Side-chain swaps in an antibody Fv modelled against ThiS

The site on the thiamine biosynthesis protein ThiS, from a Gammaproteobacteria bacterium, mixes leucines and valines with glutamates, lysines and stretches of accessible backbone. A binder has to cover the nonpolar patches without stranding the polar groups between them, since burying a charge or a carbonyl without a partner costs energy. The structures and binding outcomes described here are all computed, and none is measured.

Target sequence: MQISVNGEEMEVSPGFTIGKLLNLLELTPERLAVEKNGMVISRKLLTKTTLEEGDKLEIVKAIGGG

Starting Fv: VH: QVQLQESGPGLVKPSETLSLTCTVSGGSITSGIHYWGWIRQPPGKGLEWIGSILYLGSTHYNPSLKSRVTISVDTSKNQFSLKMNSMTAADTAVYYCARLGLAPVPGDDKPRSKYMDYWGQGTLVTVSS VL: QSALTQPPSVSGAPGQRVAISCTGSSANIGASNFVHWYQQLPRTAPKLLIYGNNKRPSGVPDRFSGSQSGTSASLVITGLQPEDEADYFCQSTDISIGALVFGTGTKVTVL

Structure prediction before any mutation:
Amino acid sequence: MQISVNGEEMEVSPGFTIGKLLNLLELTPERLAVEKNGMVISRKLLTKTTLEEGDKLEIVKAIGGG
Amino acid sequence: QVQLQESGPGLVKPSETLSLTCTVSGGSITSGIHYWGWIRQPPGKGLEWIGSILYLGSTHYNPSLKSRVTISVDTSKNQFSLKMNSMTAADTAVYYCARLGLAPVPGDDKPRSKYMDYWGQGTLVTVSS
Amino acid sequence: QSALTQPPSVSGAPGQRVAISCTGSSANIGASNFVHWYQQLPRTAPKLLIYGNNKRPSGVPDRFSGSQSGTSASLVITGLQPEDEADYFCQSTDISIGALVFGTGTKVTVL
């Protein structure tokens, strides 16, 4: 199934989660913010949120209190 | 579309530090999901991966070079850089910068092998007294 | 450091088929890592030719094809053209050292 990550098209298996996608991309969620179709997905939900055909993900460095 | 251009000195003295910069145009390092890497080729010889950096993630180095190599990013200039300490004549090579892609296996969340989908034109670095 | 082994040279007449082998080990190609191929025309930078064993990027003619089996991979050029005269390098990942590794390179000569 086809998704978009930061404007780049990518193919993943049906049922893939955002957590699996981050692992595939060698990204750790600790300092990242993830939006799926314009909706922010909290870090606790990344491993529980499944991707669907045509999903648009935006992944950025999180703005922290640092 | 994406273009990479190496810049830096073509001549380095033995024991000194090489410093090269790669300027990216037609794309953005902050798009964040591509590795940016350095590869070298001694004249008339094969290719050697030096290292790569992922803006949103980690930096990886060839273990044979790791002790003397640093790769960094300047997002405000859309550039990434190579520093290599303690240069010797054996380090004489054409140095390329590149963008790396990932080739995932369908149905698997395991990180996959990386490949170079765009290359700079290369810059010759000679190490000589 | 380990390298993938390629024949130093292959040759063929225009229109013929040539094949370039890339031999690795259980630590790289045999670890189910993909093989990628680059074409390097004389005095130019390498260019991606095949990625993920057998995928062609946009603009690469379908006369170039790749395959992988066991610890080896192959690049095949059919309908050989004079402009195919170049050096060809395979590349994979070696998990035993944590590095990207290139093949030794093959010069293709068009007769």

Residues are numbered sequentially along each chain, not by an antibody numbering scheme. The starting design contacts the target through CDR-H1, CDR-H2 and CDR-H3 of the heavy chain. It is the first lead, and each mutant is built on and compared with the current lead.

Mutant 1. Heavy Leu102→Arg replaces a CDR-H3 leucine that rests against target Leu25. The variant gains predicted affinity and becomes the current lead. Arginine keeps that contact, donates hydrogen bonds to the backbone of target Leu24 and Leu25, and forms a salt bridge with target Glu26. Its nonpolar stem and charged tip appear to suit a spot where a leucine side chain lies beside polar acceptors.

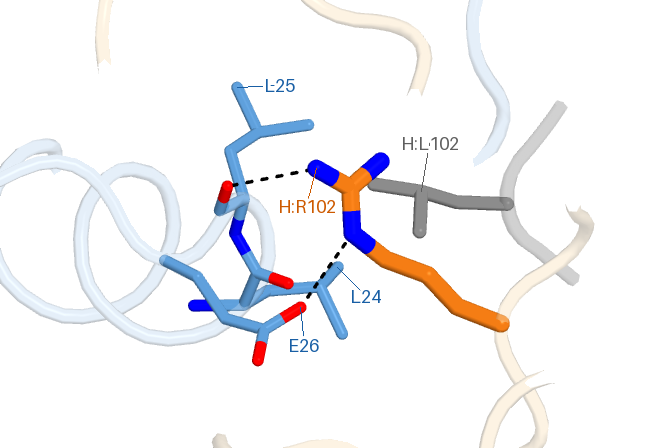
Heavy Leu102→Arg beside target Leu24, Leu25 and Glu26, with the old side chain gray, the new one orange and target residues blue. Dashes in these pictures mark polar contacts in a single prediction; only those that persist from model to model count as bonds in the text.

Mutant 2. Heavy Arg102→Ile exchanges that arginine, with its backbone bonds and salt bridge, for a branched hydrocarbon. Predicted binding moves sharply downward, and arginine stays. Isoleucine lies against target Leu24 and Leu25 but cannot hydrogen-bond, and heavy Tyr35 and Leu54 lose their packing on target Glu26. Nonpolar contact alone seems a poor substitute here.

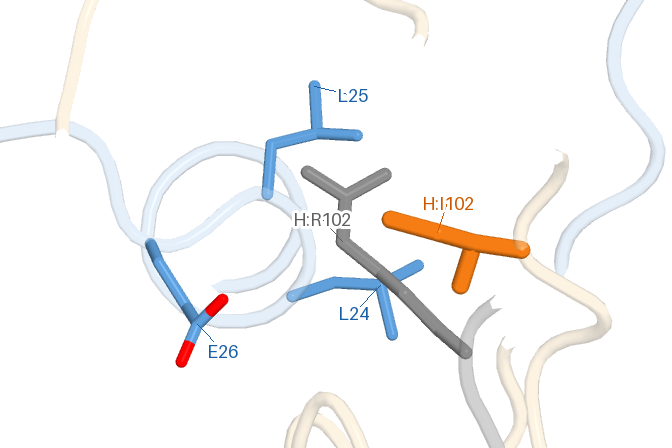
Heavy Arg102→Ile with target Leu24, Leu25 and Glu26.

Mutant 3. Heavy Pro104→Tyr alters a CDR-H3 proline that contacts target Leu24. The swap is expected to improve binding and is carried forward. Tyrosine spans target Met10 and Leu24 and hydrogen-bonds to the backbone of target Glu11, so its ring and hydroxyl probably both contribute. Accompanying shifts may also help: heavy Gly32 bonds to the backbone of target Asn6 and heavy Arg99 pairs with target Glu8, while heavy Ser31 gives up its bonds to those residues.

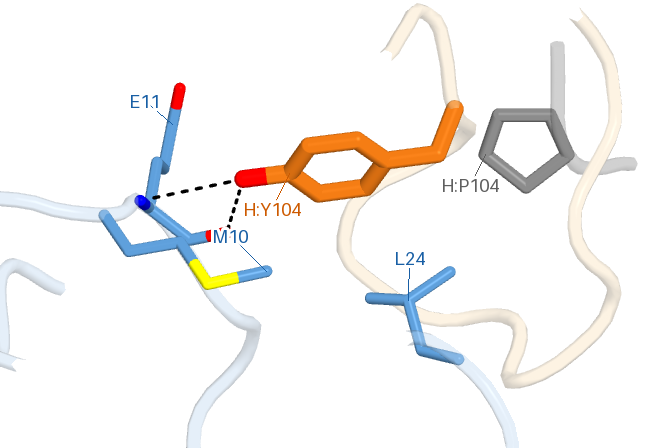
Heavy Pro104→Tyr with target Met10, Glu11 and Leu24.

Mutant 4. Heavy His34→Tyr changes a CDR-H1 histidine that lies against target Glu8 and hydrogen-bonds to it. This variant is predicted to bind less strongly and is set aside. Tyrosine keeps the contact without the hydrogen bond, and both the heavy Arg99 salt bridge and the heavy Gly32 backbone bond disappear. The likely cost is a carboxylate left short of polar partners.

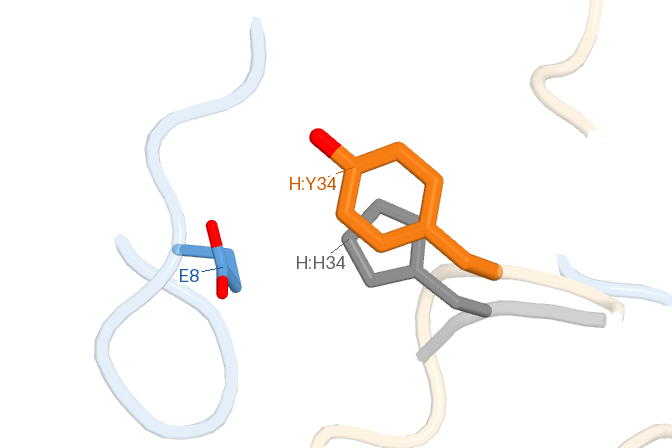
Heavy His34→Tyr with target Glu8.

Mutant 5. Heavy His34→Arg replaces the same partner of target Glu8. The complex is expected to be about as stable as before, so histidine remains. The new arginine forms a salt bridge with the glutamate, but heavy Arg99 loses its own. One cation apparently just takes over from another.

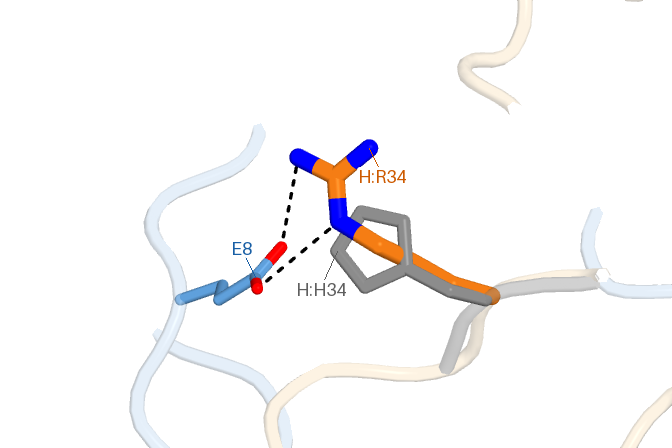
Heavy His34→Arg with target Glu8.

Mutant 6. Heavy Ser31→Arg lengthens a CDR-H1 residue that now only grazes target Asn6 and Glu8. The variant gains affinity in the model and becomes the current lead. Arginine merely brushes target Asn6, Gly7 and Glu8, so direct contacts do not explain the gain. Longer-range attraction to the acidic surface is one possibility.

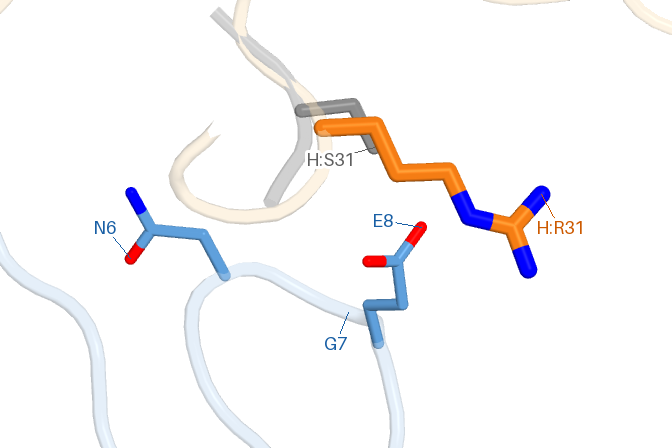
Heavy Ser31→Arg with target Asn6, Gly7 and Glu8.

Mutant 7. Heavy Gly57→Val adds a side chain in CDR-H2, where glycine makes marginal contact with target Leu27. Computed binding falls steeply, and glycine is retained. Valine does pack against that leucine, but heavy Ile33 loses its contact there, and heavy Gly32 and His34 lose their bonds to target Asn6 and Glu8. New bonds from heavy Thr30 and Arg31 do not compensate. The added bulk probably shifts CDR-H1 on the target.

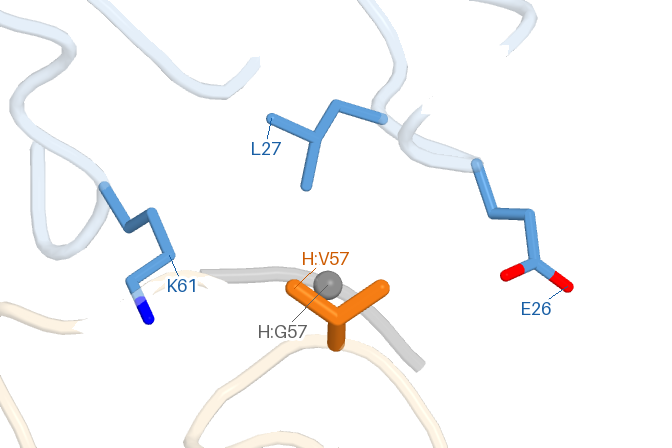
Heavy Gly57→Val with target Glu26, Leu27 and Lys61.

Mutant 8. Heavy Asp109→Ala trims a CDR-H3 aspartate that touches target Phe16, Lys20 and Asn23, hydrogen-bonds to Asn23 and pairs backbone to backbone with target Leu24. The swap is expected to leave binding much as it is and is not kept. Alanine still touches target Lys20, and its backbone bonds to Asn23 and Leu24. The main chain seems to matter more here than the carboxylate.

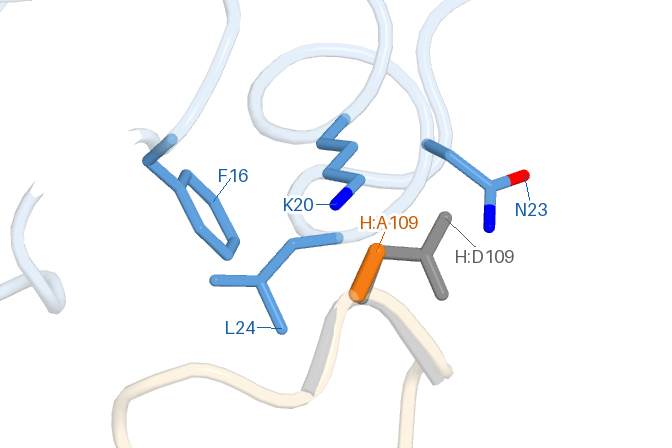
Heavy Asp109→Ala with target Phe16, Lys20, Asn23 and Leu24.

Mutant 9. Heavy Pro106→Phe replaces a CDR-H3 proline that sits on target Glu11 and Val12 and bonds through its backbone to target Ser13. The variant is predicted to bind about as strongly, and the lead is unchanged. Phenylalanine covers all of these residues, but the backbone bonds from heavy positions 106 and 107 to the serine are lost. Extra packing may offset that loss.

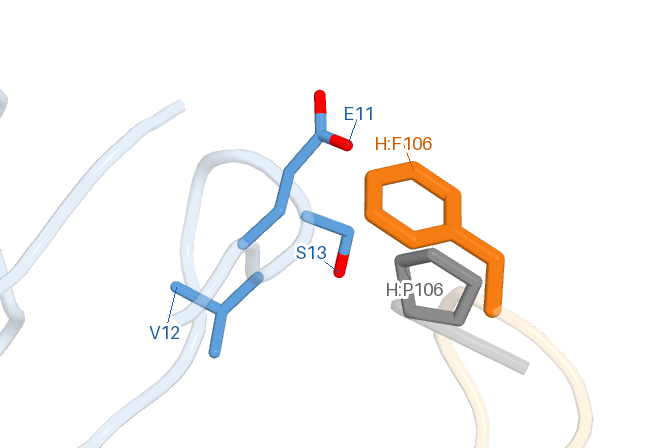
Heavy Pro106→Phe with target Glu11, Val12 and Ser13.

Mutant 10. Heavy Leu56→Trp enlarges a CDR-H2 leucine nestled among target Leu32, Ile59, Val60 and Lys61. This is expected to weaken the complex greatly, so leucine stays. Tryptophan reaches target Leu27 but loses Ile59. Heavy Arg31 gains a salt bridge with target Glu58, yet the same heavy Gly32, Ile33 and His34 contacts vanish as in mutant 7. The indole is probably too large to settle where leucine does.

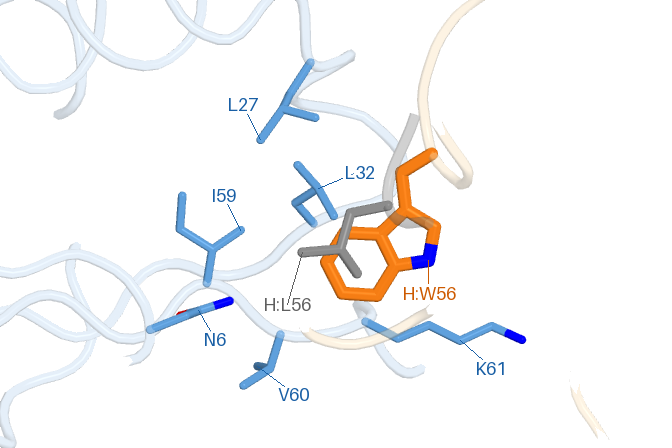
Heavy Leu56→Trp with target Leu27, Leu32, Ile59, Val60 and Lys61.

Mutant 11. Heavy Arg31→Lys exchanges the cation that skims target Asn6, Gly7 and Glu8. The variant roughly keeps its predicted affinity, and arginine remains. Lysine rests on target Gly7 without forming a salt bridge. The similar outcome fits a general benefit from positive charge, though it does not prove one.

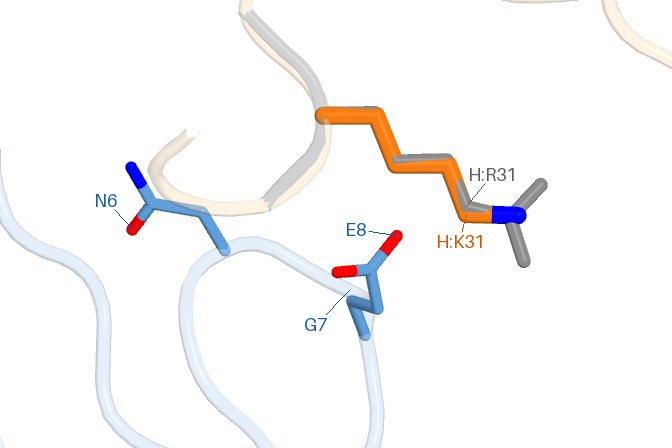
Heavy Arg31→Lys with target Asn6, Gly7 and Glu8.

Mutant 12. Heavy Arg102→Tyr revisits the arginine, which in the current lead contacts target Leu25 and bonds to its backbone but no longer pairs with target Glu26. Predicted binding shows no clear movement, and the swap is not adopted. Tyrosine reproduces both the packing and the backbone bond. This suggests that the position needs a hydrogen-bond donor more than a charge.

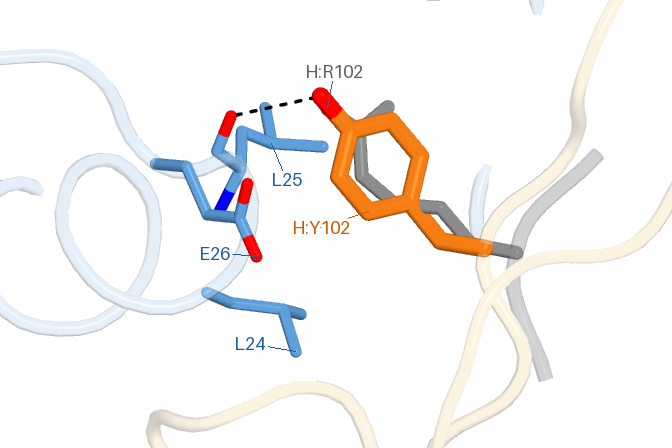
Heavy Arg102→Tyr with target Leu24, Leu25 and Glu26.

Mutant 13. Heavy Lys110→Val shortens a CDR-H3 lysine that scarcely reaches target Leu24. Binding is expected to stay about the same, and lysine is retained. Valine is equally peripheral, which probably explains the tolerance. A salt bridge appears between heavy Arg31 and target Glu8 without evident benefit.

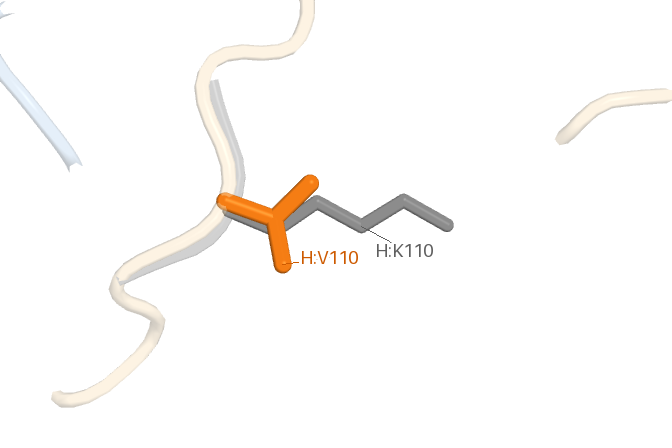
Heavy Lys110→Val, with no target residue close enough to be drawn.

Mutant 14. Heavy Arg102→Ile is repeated, now in a lead with heavy Tyr104 and Arg31, where the arginine packs against target Leu25 and bonds to its backbone. The variant is expected to bind less strongly and is dropped. Isoleucine keeps only the packing, and heavy Tyr35 again loses packing against target Glu26. The penalty is milder than in mutant 2, perhaps because the arginine now has fewer polar contacts to lose.

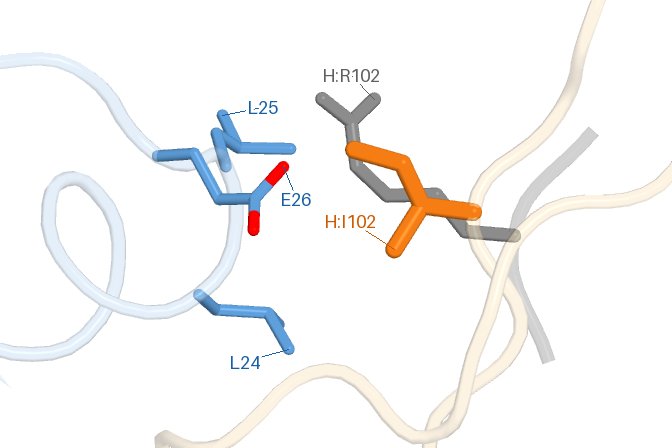
Heavy Arg102→Ile in the later lead, with target Leu24, Leu25 and Glu26.

Mutant 15. Heavy Asp109→Ser puts a small neutral residue in place of the aspartate that meets target Phe16, Lys20, Asn23 and Leu24. The complex is expected to be essentially as stable, and aspartate stays. Serine touches target Phe16 and Lys20, and its backbone bonds to Asn23 and Leu24. As with alanine, the charge appears dispensable.

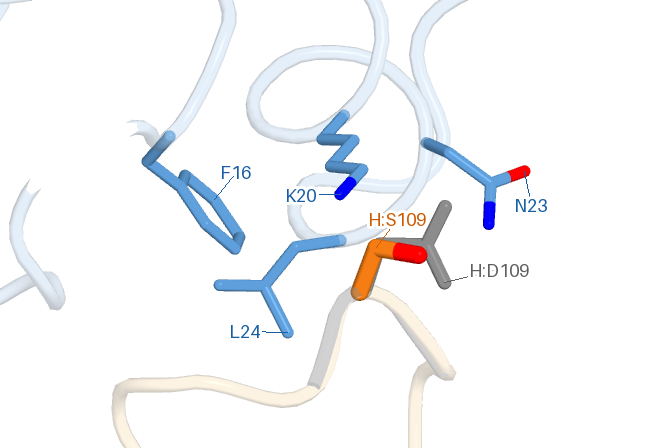
Heavy Asp109→Ser with target Phe16, Lys20, Asn23 and Leu24.

Mutant 16. Heavy Gly107→Gln changes a CDR-H3 glycine whose backbone bonds to target Ser13. The variant holds about the same modelled affinity and is not carried forward. Glutamine loses the bond and only skims target Ser13 and Phe16, so that bond probably contributes little.

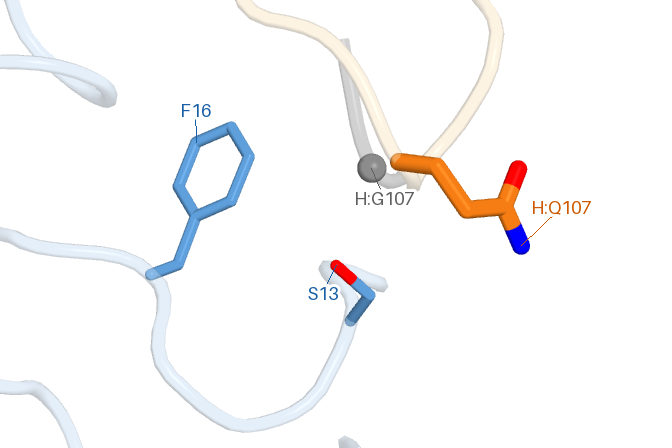
Heavy Gly107→Gln with target Ser13 and Phe16.

Mutant 17. Heavy Pro106→Thr returns to the proline that lies on target Glu11 and Val12 and bonds to target Ser13. Computed binding stays roughly level, and proline remains. Threonine contacts target Val12 and Ser13, while the backbone bonds from heavy positions 106 and 107 are again lost. Since a small residue does as well as phenylalanine, this part of the loop is more likely permissive than dependent on compensating packing.

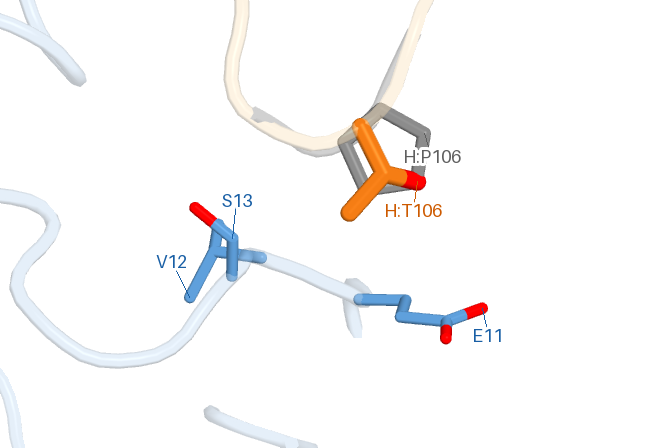
Heavy Pro106→Thr with target Glu11, Val12 and Ser13.

Mutant 18. Heavy Gly32→Ile places a branched side chain on the CDR-H1 glycine that pairs backbone to backbone with target Asn6. The swap is expected to weaken binding and is discarded. Isoleucine contacts target Leu27 and Val60, and heavy Arg31 takes over bonding to Asn6. However, heavy Ile33 loses target Leu27, heavy His34 loses its bond to target Glu8, and heavy Leu56 loses target Ile59. The new packing seems to displace more useful contacts.

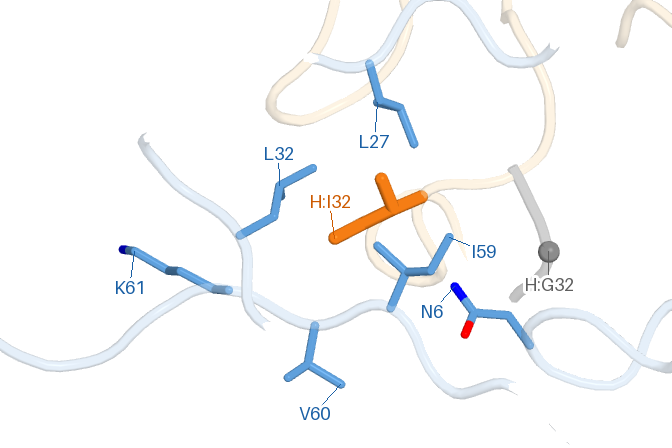
Heavy Gly32→Ile, with the old binder laid onto the new pose, near target Asn6, Leu27, Leu32, Ile59, Val60 and Lys61.

The best design overall is mutant 6, which carries heavy Ser31→Arg + Leu102→Arg + Pro104→Tyr and an unchanged light chain. Its predicted binding is far better than that of the starting Fv, and its interface is modelled with confidence.

Final Fv: VH: QVQLQESGPGLVKPSETLSLTCTVSGGSITRGIHYWGWIRQPPGKGLEWIGSILYLGSTHYNPSLKSRVTISVDTSKNQFSLKMNSMTAADTAVYYCARLGRAYVPGDDKPRSKYMDYWGQGTLVTVSS VL: QSALTQPPSVSGAPGQRVAISCTGSSANIGASNFVHWYQQLPRTAPKLLIYGNNKRPSGVPDRFSGSQSGTSASLVITGLQPEDEADYFCQSTDISIGALVFGTGTKVTVL

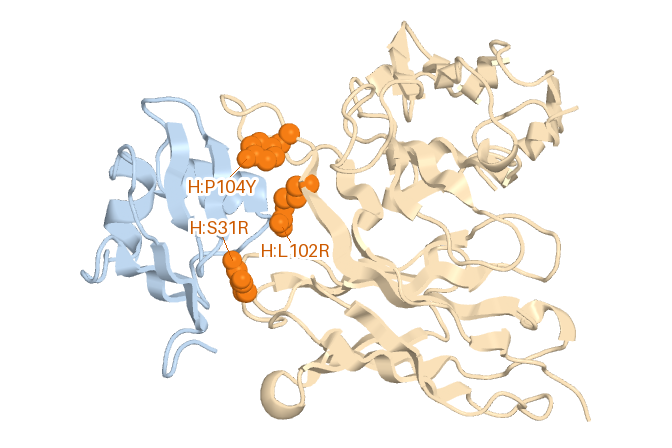
The whole final complex, with the target pale blue, the binder pale orange and the side chains that differ from the start as orange spheres.

Against this target, the predictions favor side chains that combine packing with a hydrogen bond. Heavy position 102 does best with a long donor, arginine or tyrosine, that covers target Leu25 and reaches its backbone. Tyrosine at heavy 104 plays a similar role across target Met10, Glu11 and Leu24. Target Glu8 is best met by histidine or arginine at heavy 34, and a cation is favored at heavy 31 for less certain reasons. Heavy Tyr35 and Lys114 pair with target Glu26, and heavy Ile33 covers target Val5, Leu25 and Leu27, although these positions are untested.

The patch around target Leu32, Ile59 and Val60 favors leucine over tryptophan at heavy 56, with glycines at heavy 32 and 57. Heavy 106, 107, 109 and 110 tolerate the swaps tried but show no predicted gain. The changes to avoid are a purely nonpolar side chain at heavy 102, tyrosine at heavy 34, and added bulk at heavy 32, 56 or 57, where new contacts come at the expense of the existing CDR-H1 interactions.